# Mutating a minibinder against a DUF1257 protein

The target is a DUF1257 domain-containing protein from Cyanophyceae.

Target sequence: MSHFSTLRTKITDGQVLINSLRDLGYTVKLNADVRGYNGQRVRADIVAQLEGDYDLGWSKNPDGSYDLIADLWGVAKKHNQTELINSINQKYAVNKTLAEVKRPGLNNANVKVVVH

Starting binder: MVRGPLEDYEIIYTVLIDDDGSDDDRRLKRRMEREFRRIFRRIKRDYLDNMRYAERILGIKLQ

In silico complex, binder last:
């Protein structure tokens, strides 16, 4: 039985995702394997290495969105899945906001993002 | 305490275009405010969709 799940996301900006993972302290690899149960591996475009023997991966779909690919059962052995997913989604949204306001033609505002 | 998804973070911004009374400056300021509002609404919507999808698939409640 495969333990890898593929979860659709609304993440569309790979560089913002990479930056967000690094801000959270993950080692990020590109075009690398995602480690799973029993030595199983699946290739992904962006890989965040977690503590332990499992990784998170993201692969870009033809429509520009990214799917999350991971052995979530294995990830859950050392990580709280809720906290992991929430922190990545929140950091991505914050960093996407900051990146958008730095674009030429849109850099005419002071922008502050407050996280509660 | 109860939190809705819109309470996780907020965006505070001030447009830096001086409105000195000219029609051109007022028009530019209004255009920029519309663009920022559109962009921030899209980003927040995508964030909420990501949180809801994770909640549904993982069988967990996200804050």
């Amino acid at each position: 039985m495969s333990h890898f799940s593929t979860l659709r996301t609304k993440i569309t900006d790979g560089q913002v995702l990479i930056n967000s993972l690094r801000d959270l302290g993950y080692t990020v690899k590109l075009n690398a394997d995602v480690r799973g149960y029993n030595g199983q591996r699946v290739r992904a475009d962006i890989v965040a290495q977690l503590e332990g023997d499992y990784d998170l991966g993201w692969s870009k779909n033809p429509d520009g969105s990214y799917d999350l690919i991971a052995d979530l059962w294995g990830v859950a052995k050392k990580h709280n899945q809720t906290e992991l997913i929430n922190s990545i989604n929140q950091k991505y949204a914050v960093n996407k906001t900051l990146a958008e306001v730095k674009r030429p033609g849109l850099n005419n505002a002071n922008v502050k993002v407050v996280v509660h | 305490m109860v939190r809705g998804p819109l309470e996780d973070y907020e965006i505070i911004y001030t447009v830096l275009i001086d409105d000195d009374g000219s029609d051109d400056d007022r028009r530019l300021k209004r255009r920029m405010e519309r663009e920022f509002r559109r962009i921030f609404r899209r980003i927040k919507r995508d964030y909420l969709d990501n949180m809801r999808y994770a909640e549904r698939i993982l069988g967990i409640k996200l804050q």

Every structure and outcome here is computed rather than measured, with each effect judged by comparing predicted interfaces.

## I43M

What happens when methionine replaces Ile43, a residue on the binder's helix that rests against the target's Ala93, Lys96 and Thr97? Predicted affinity falls, so the starting design remains the baseline. The variant cannot be placed reliably on the target, but a flexible methionine may fit this patch less snugly than a branched isoleucine.

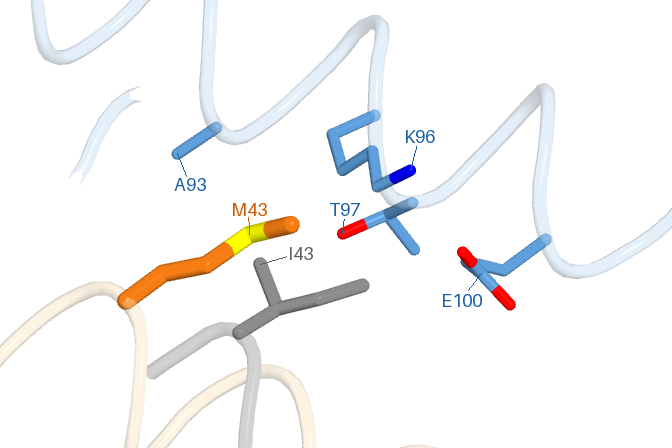
I43M, with the old side chain in gray, the new one in orange, and the target's Ala93, Lys96, Thr97 and Glu100 in blue. The close-ups each come from a single predicted structure, whose polar contacts are dashed; the discussion ignores those that don't recur across predictions.

## E10D/I17R

On the binder's pairing strand, Glu10 hydrogen-bonds backbone to backbone with the target's Val114 and also bonds to its His116. Binder loop residue Ile17 touches the target's Asn108. How do aspartate and arginine fare in their places?

The pair underperforms in silico and is dropped. No dependable model of the complex emerges, and this variant alone cannot separate the two effects.

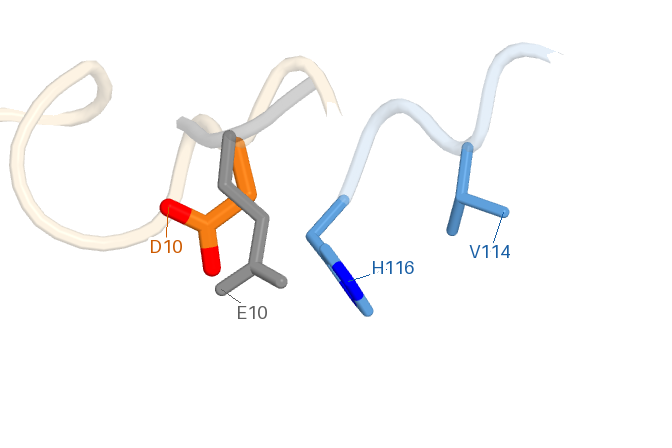
E10D beside the target's Val114 and His116.

## D46T/I57V

Along the binder's helix, Asp46 meets the target's Lys10, and Ile57 meets the target's Leu7. What do threonine and valine do here?

The result is a predicted loss, and the baseline stands. The binding geometry is uncertain, though losing a negative charge near lysine or shortening a hydrophobic side chain could each be costly.

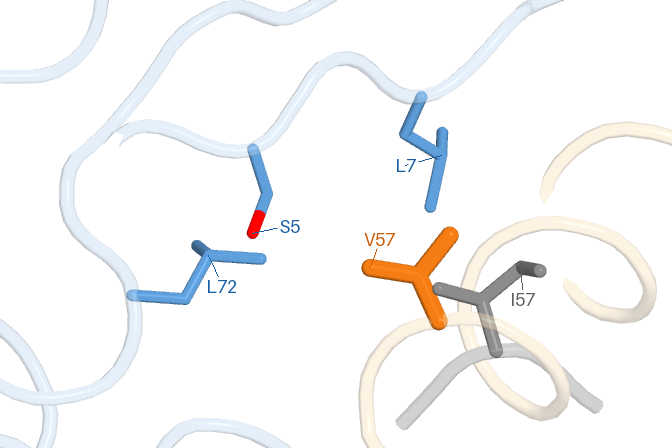
I57V with the target's Ser5, Leu7 and Leu72.

## E7P

Glu7 lies in a binder loop and only grazes the target's His116. Does proline make a difference there?

It brings a large predicted gain and joins the baseline. Pro7 itself just brushes the target's Asn86, Gln90 and His116, but the backbone of neighboring Asp8 gains a hydrogen bond to the target's Gln90. Farther away, binder Asn50 picks up the target's Asn89, while some other packing is lost. Proline restricts backbone motion, so it may hold the loop in a shape suited to the target.

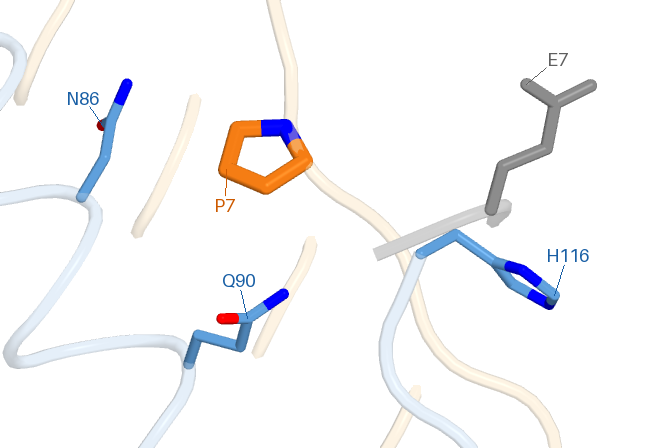
E7P near the target's Asn86, Gln90 and His116, with the old binder laid onto the new pose.

## D49A/Y53T

What if two side chains on the binder's helix shrink? Asp49, which contacts the target's Lys10, becomes alanine, and Tyr53, which lies against the target's Leu7 and Thr9, becomes threonine.

Predicted binding is improved, and both mutations carry forward. Ala49 has only light contact with the target's Lys10, as does Thr53 with the target's Leu7 and Arg8, so the contacts do not explain the gain. Alanine's preference for helices may contribute.

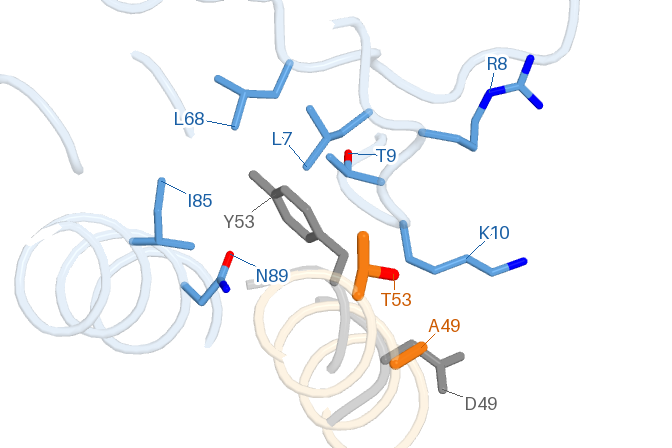
D49A and Y53T with nearby target residues, including Leu7, Arg8, Thr9 and Lys10.

## Y9R/F36S

Binder strand residue Tyr9 sits against the target's Ala93, Val113 and Val115. From the binder's helix, Phe36 covers the target's Val101, Leu106 and Ala109. What follows when they become arginine and serine?

Predicted affinity falls sharply, and the pair is set aside. There is no trustworthy bound structure to inspect. Stripping aromatic rings from hydrophobic patches is a likely cause, though either mutation could dominate.

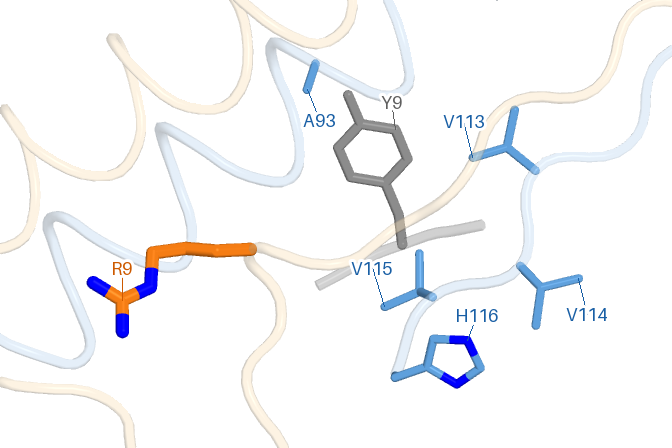
Y9R near the target's Ala93, Val113 and Val115, with the variant laid onto the earlier design's pose.

## D8E/L16K

Loop residues flank the binder's pairing strand. Asp8 makes backbone hydrogen bonds to the target's Gln90 and His116, while Leu16 bonds to the backbone of the target's Asn108 and lies along its Asn108, Ala109 and Asn110. How do glutamate and lysine compare?

Together they are computed to be strongly unfavorable, and neither is kept. Glu8 holds on to His116 but loses the bond to Gln90, and Lys16 retains leucine's contacts. The cost could come from the missing bond, from putting a charge where leucine sat, or from both.

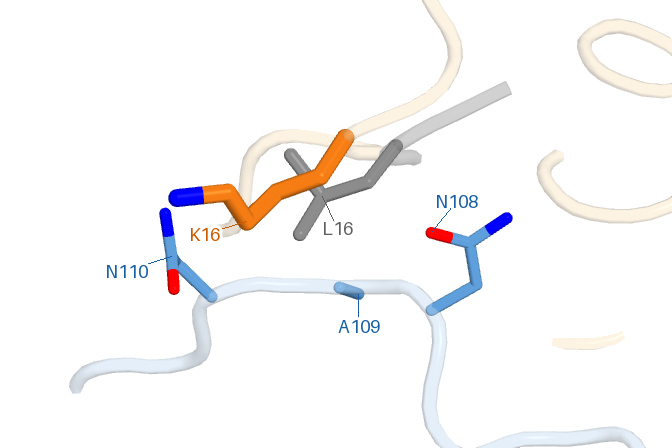
L16K alongside the target's Asn108, Ala109 and Asn110.

## E10R/L58M

In this baseline, binder Glu10 pairs with the target's Val114 through its backbone, and binder helix residue Leu58 touches the target's Gln81 and Ile85. What comes of substituting arginine and methionine?

Predicted binding is essentially unchanged, so the baseline stays. Arg10 keeps the backbone bond and also leans on Val114, while Met58 shifts to the target's Thr82. These exchanges, along with others on the helix, may roughly cancel.

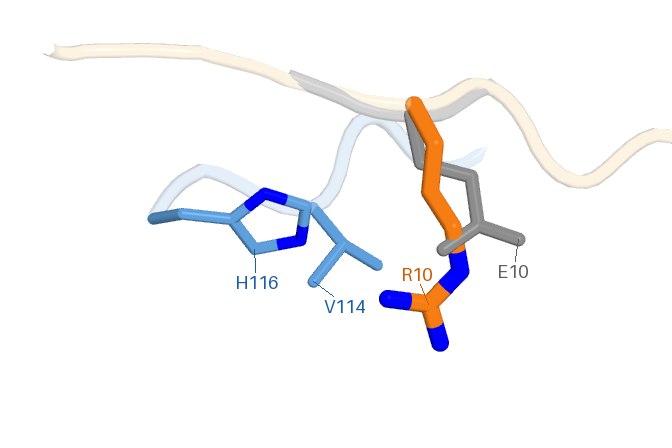
E10R next to the target's Val114 and His116.

## M51A

Met51 reaches from the binder's helix to the target's Asn86 and Asn89. What does trimming it to alanine do?

Predicted binding is reduced, and methionine stays. Ala51 hardly reaches either asparagine. A new contact between binder Lys61 and target Leu72 apparently fails to make up for the lost packing.

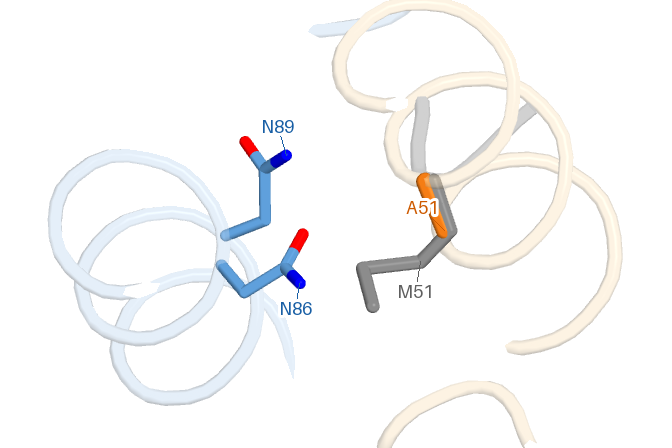
M51A opposite the target's Asn86 and Asn89.

## I57Y

How does tyrosine perform in place of Ile57, where the binder's helix meets the target's Leu7? The swap is computed to be about neutral and is not adopted. Tyr57 contacts the same leucine, suggesting that there is room for a ring but little to gain from it.

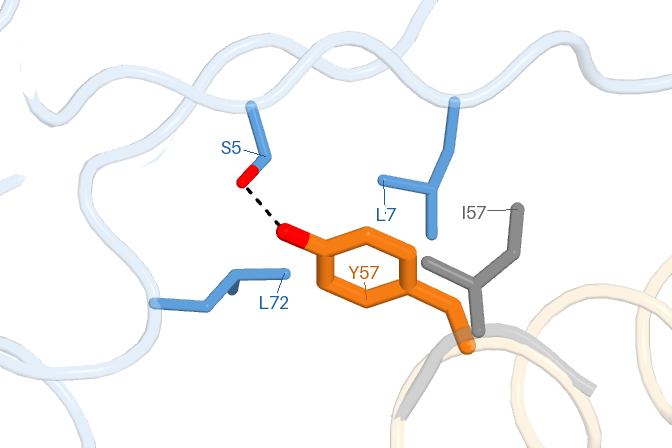
I57Y with the target's Ser5, Leu7 and Leu72.

## P5R/N50D

Pro5, in the binder's first strand, has no consistent contact with the target. Binder helix residue Asn50 touches the target's Lys10 and hydrogen-bonds to its backbone. What happens when they become arginine and aspartate?

Predicted affinity rises substantially, making this the new baseline. Arg5 reaches the target's His116. Asp50 keeps the Lys10 interactions and trades contact with the target's Asn89 for its Thr9. Binder Asp8 also adds a side-chain hydrogen bond to the target's Gln90. A negative charge near Lys10 and a closer fit around Gln90 are both plausible contributors, but neither mutation can take sole credit.

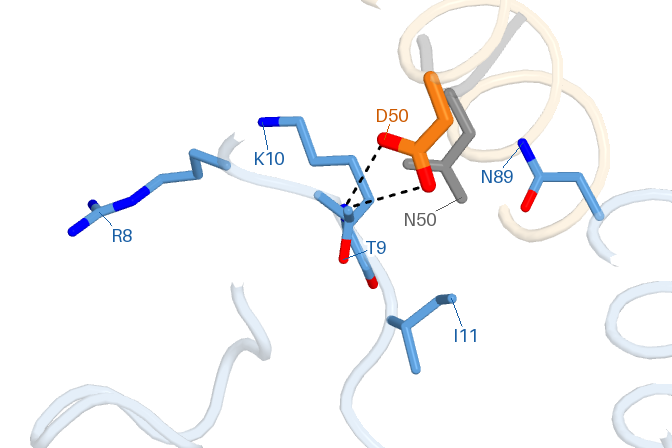
N50D among the target's Arg8, Thr9, Lys10, Ile11 and Asn89.

## I39R/Y47W

On the binder's helix, Ile39 contacts the target's Glu100, while Tyr47 hydrogen-bonds to the target's Asn86 and rests on its Asn89 and Gln90. Do arginine and tryptophan shift the balance?

Predicted affinity holds about level, and the baseline is retained. Arg39 forms a salt bridge with Glu100 but approaches the target's positively charged Arg103, which loses its salt bridge to binder Glu35. Trp47 adds contact with the target's Ala93 and gives up the Asn86 bond. The gains and losses seem to offset each other.

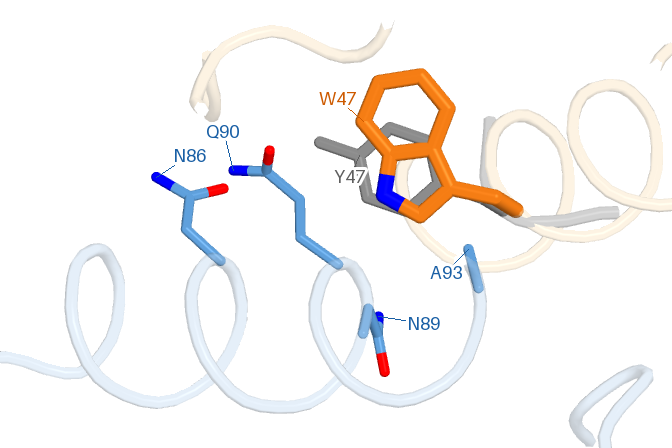
Y47W against the target's Asn86, Asn89, Gln90 and Ala93.

## E10K/I39M

Binder Glu10 now bonds to the target's His116 as well as to its Val114 backbone, and binder Ile39 still meets the target's Glu100. What about lysine and methionine at these positions?

This variant underperforms badly in silico and is discarded. Lys10 keeps the backbone pairing but touches His116 without a hydrogen bond, and Met39 stays on Glu100. Binder Arg5 loses His116, and binder Asp8 loses its side-chain bond to the target's Gln90. Since arginine at position 10 was tolerated in an earlier background, disruption of this neighborhood is a likelier explanation than positive charge alone. Met39 may also contribute.

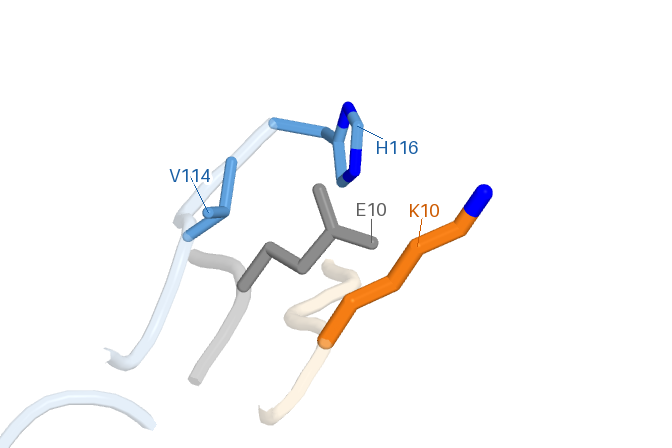
E10K beside the target's Val114 and His116.

## V15N

Val15, on the binder's pairing strand, only skims the target's Asn108 and Ala109. Does changing it to asparagine matter?

The predicted loss is large, so valine remains. Asn15 makes similarly faint contact, now with the target's Ala109 and Asn110, which explains little. Asparagine favors strands less than valine does and may unsettle this one, consistent with the distant binder residues Arg5, Asp8 and Ile11 all losing interactions.

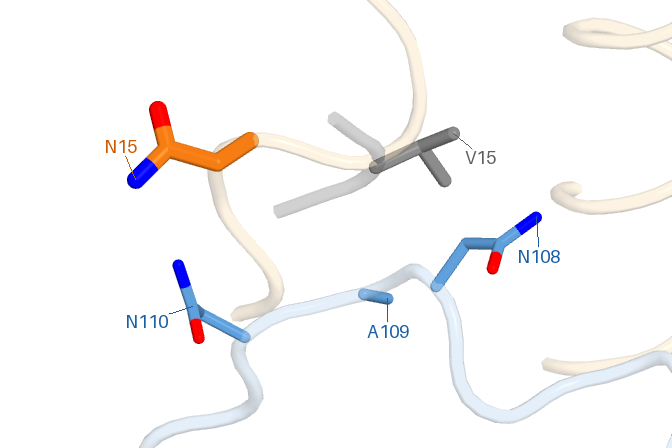
V15N near the target's Asn108, Ala109 and Asn110.

## L16Q

What is the effect of glutamine at binder Leu16, the loop residue that bonds through its backbone to the target's Asn108 and nestles against both that residue and Ala109?

Predicted binding is greatly reduced, and leucine is kept. Gln16 preserves the backbone pairing and hydrogen-bonds to the target's Asn110, but leaves the Asn108 and Ala109 surface. This suggests a preference for a nonpolar side chain, which also fits the D8E/L16K result.

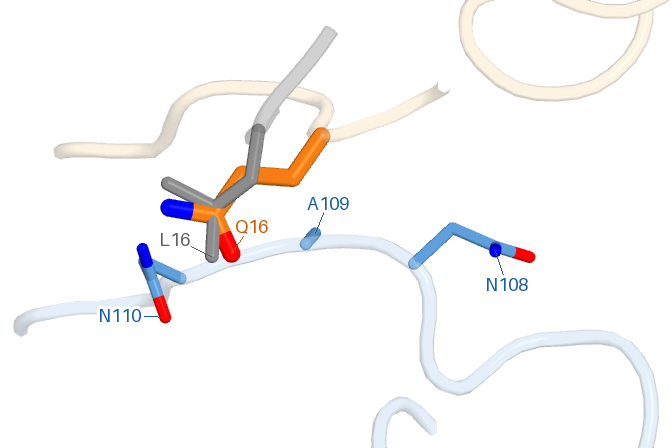
L16Q alongside the target's Asn108, Ala109 and Asn110.

## E10D

Binder Glu10 bonds to the target's Val114 backbone and to its His116. How does shortening it to aspartate fare as a single mutation?

It is computed to be highly unfavorable, so glutamate stays. Asp10 keeps both bonds, and its own contacts do not account for the drop. Binder Pro7 and Asp8 lose side-chain interactions with the target's Gln90, hinting that the shorter residue reaches His116 at the expense of the loop's position.

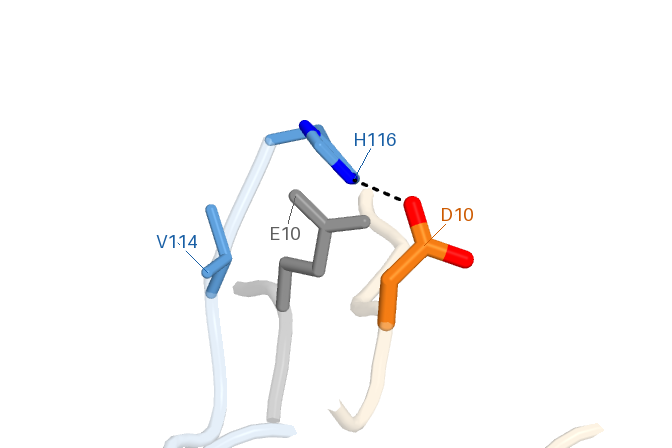
E10D with the target's Val114 and His116.

## The resulting design

The best design is the P5R/N50D variant, which carries P5R/E7P/D49A/N50D/Y53T in all. It far outperforms the start in silico, and its interface is predicted with confidence.

Final sequence: MVRGRLPDYEIIYTVLIDDDGSDDDRRLKRRMEREFRRIFRRIKRDYLADMRTAERILGIKLQ

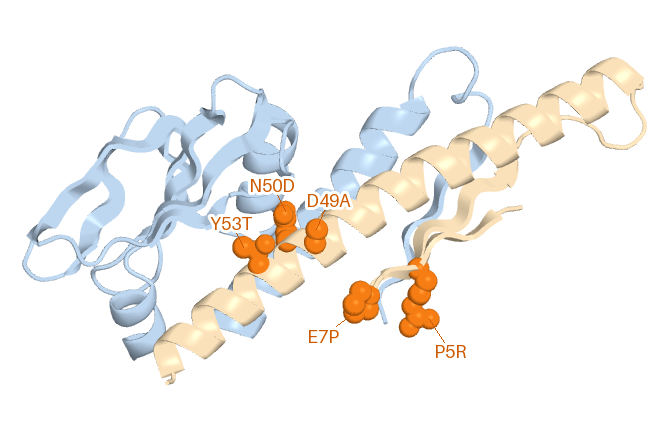
The whole final complex, with the target in pale blue, the binder in pale orange, and side chains that differ from the start as orange spheres.

## What this target wants from a binder

The predictions favor a binder strand whose backbone pairs with the target from Asn108 to His116, through binder residues 8, 10, 12, 14 and 16. Single mutations support a rigid proline at 7, glutamate over aspartate at 10, a strand-friendly valine at 15 and a nonpolar leucine at 16. Contact between binder Asp8 and target Gln90 grows in both large predicted gains and erodes in several large losses, so it appears worth protecting.

On the binder's helix, the predictions favor substantial hydrophobic side chains at Ile43 and Met51, facing the target's helix. Evidence from paired mutations is less specific, but supports aromatic residues at binder positions 9 and 36, small residues at 49 and 53, and Arg5 together with Asp50, near the target's His116 and Lys10 respectively. Binder positions 39, 47, 57 and 58 accept some substitutions without predicted benefit.

The changes to avoid, according to the models, are polar replacements at binder positions 15 and 16, removing the rings at 9 and 36 together, shortening Glu10 or Met51, and methionine at 43. The pairs E10K/I39M and D46T/I57V are also disfavored.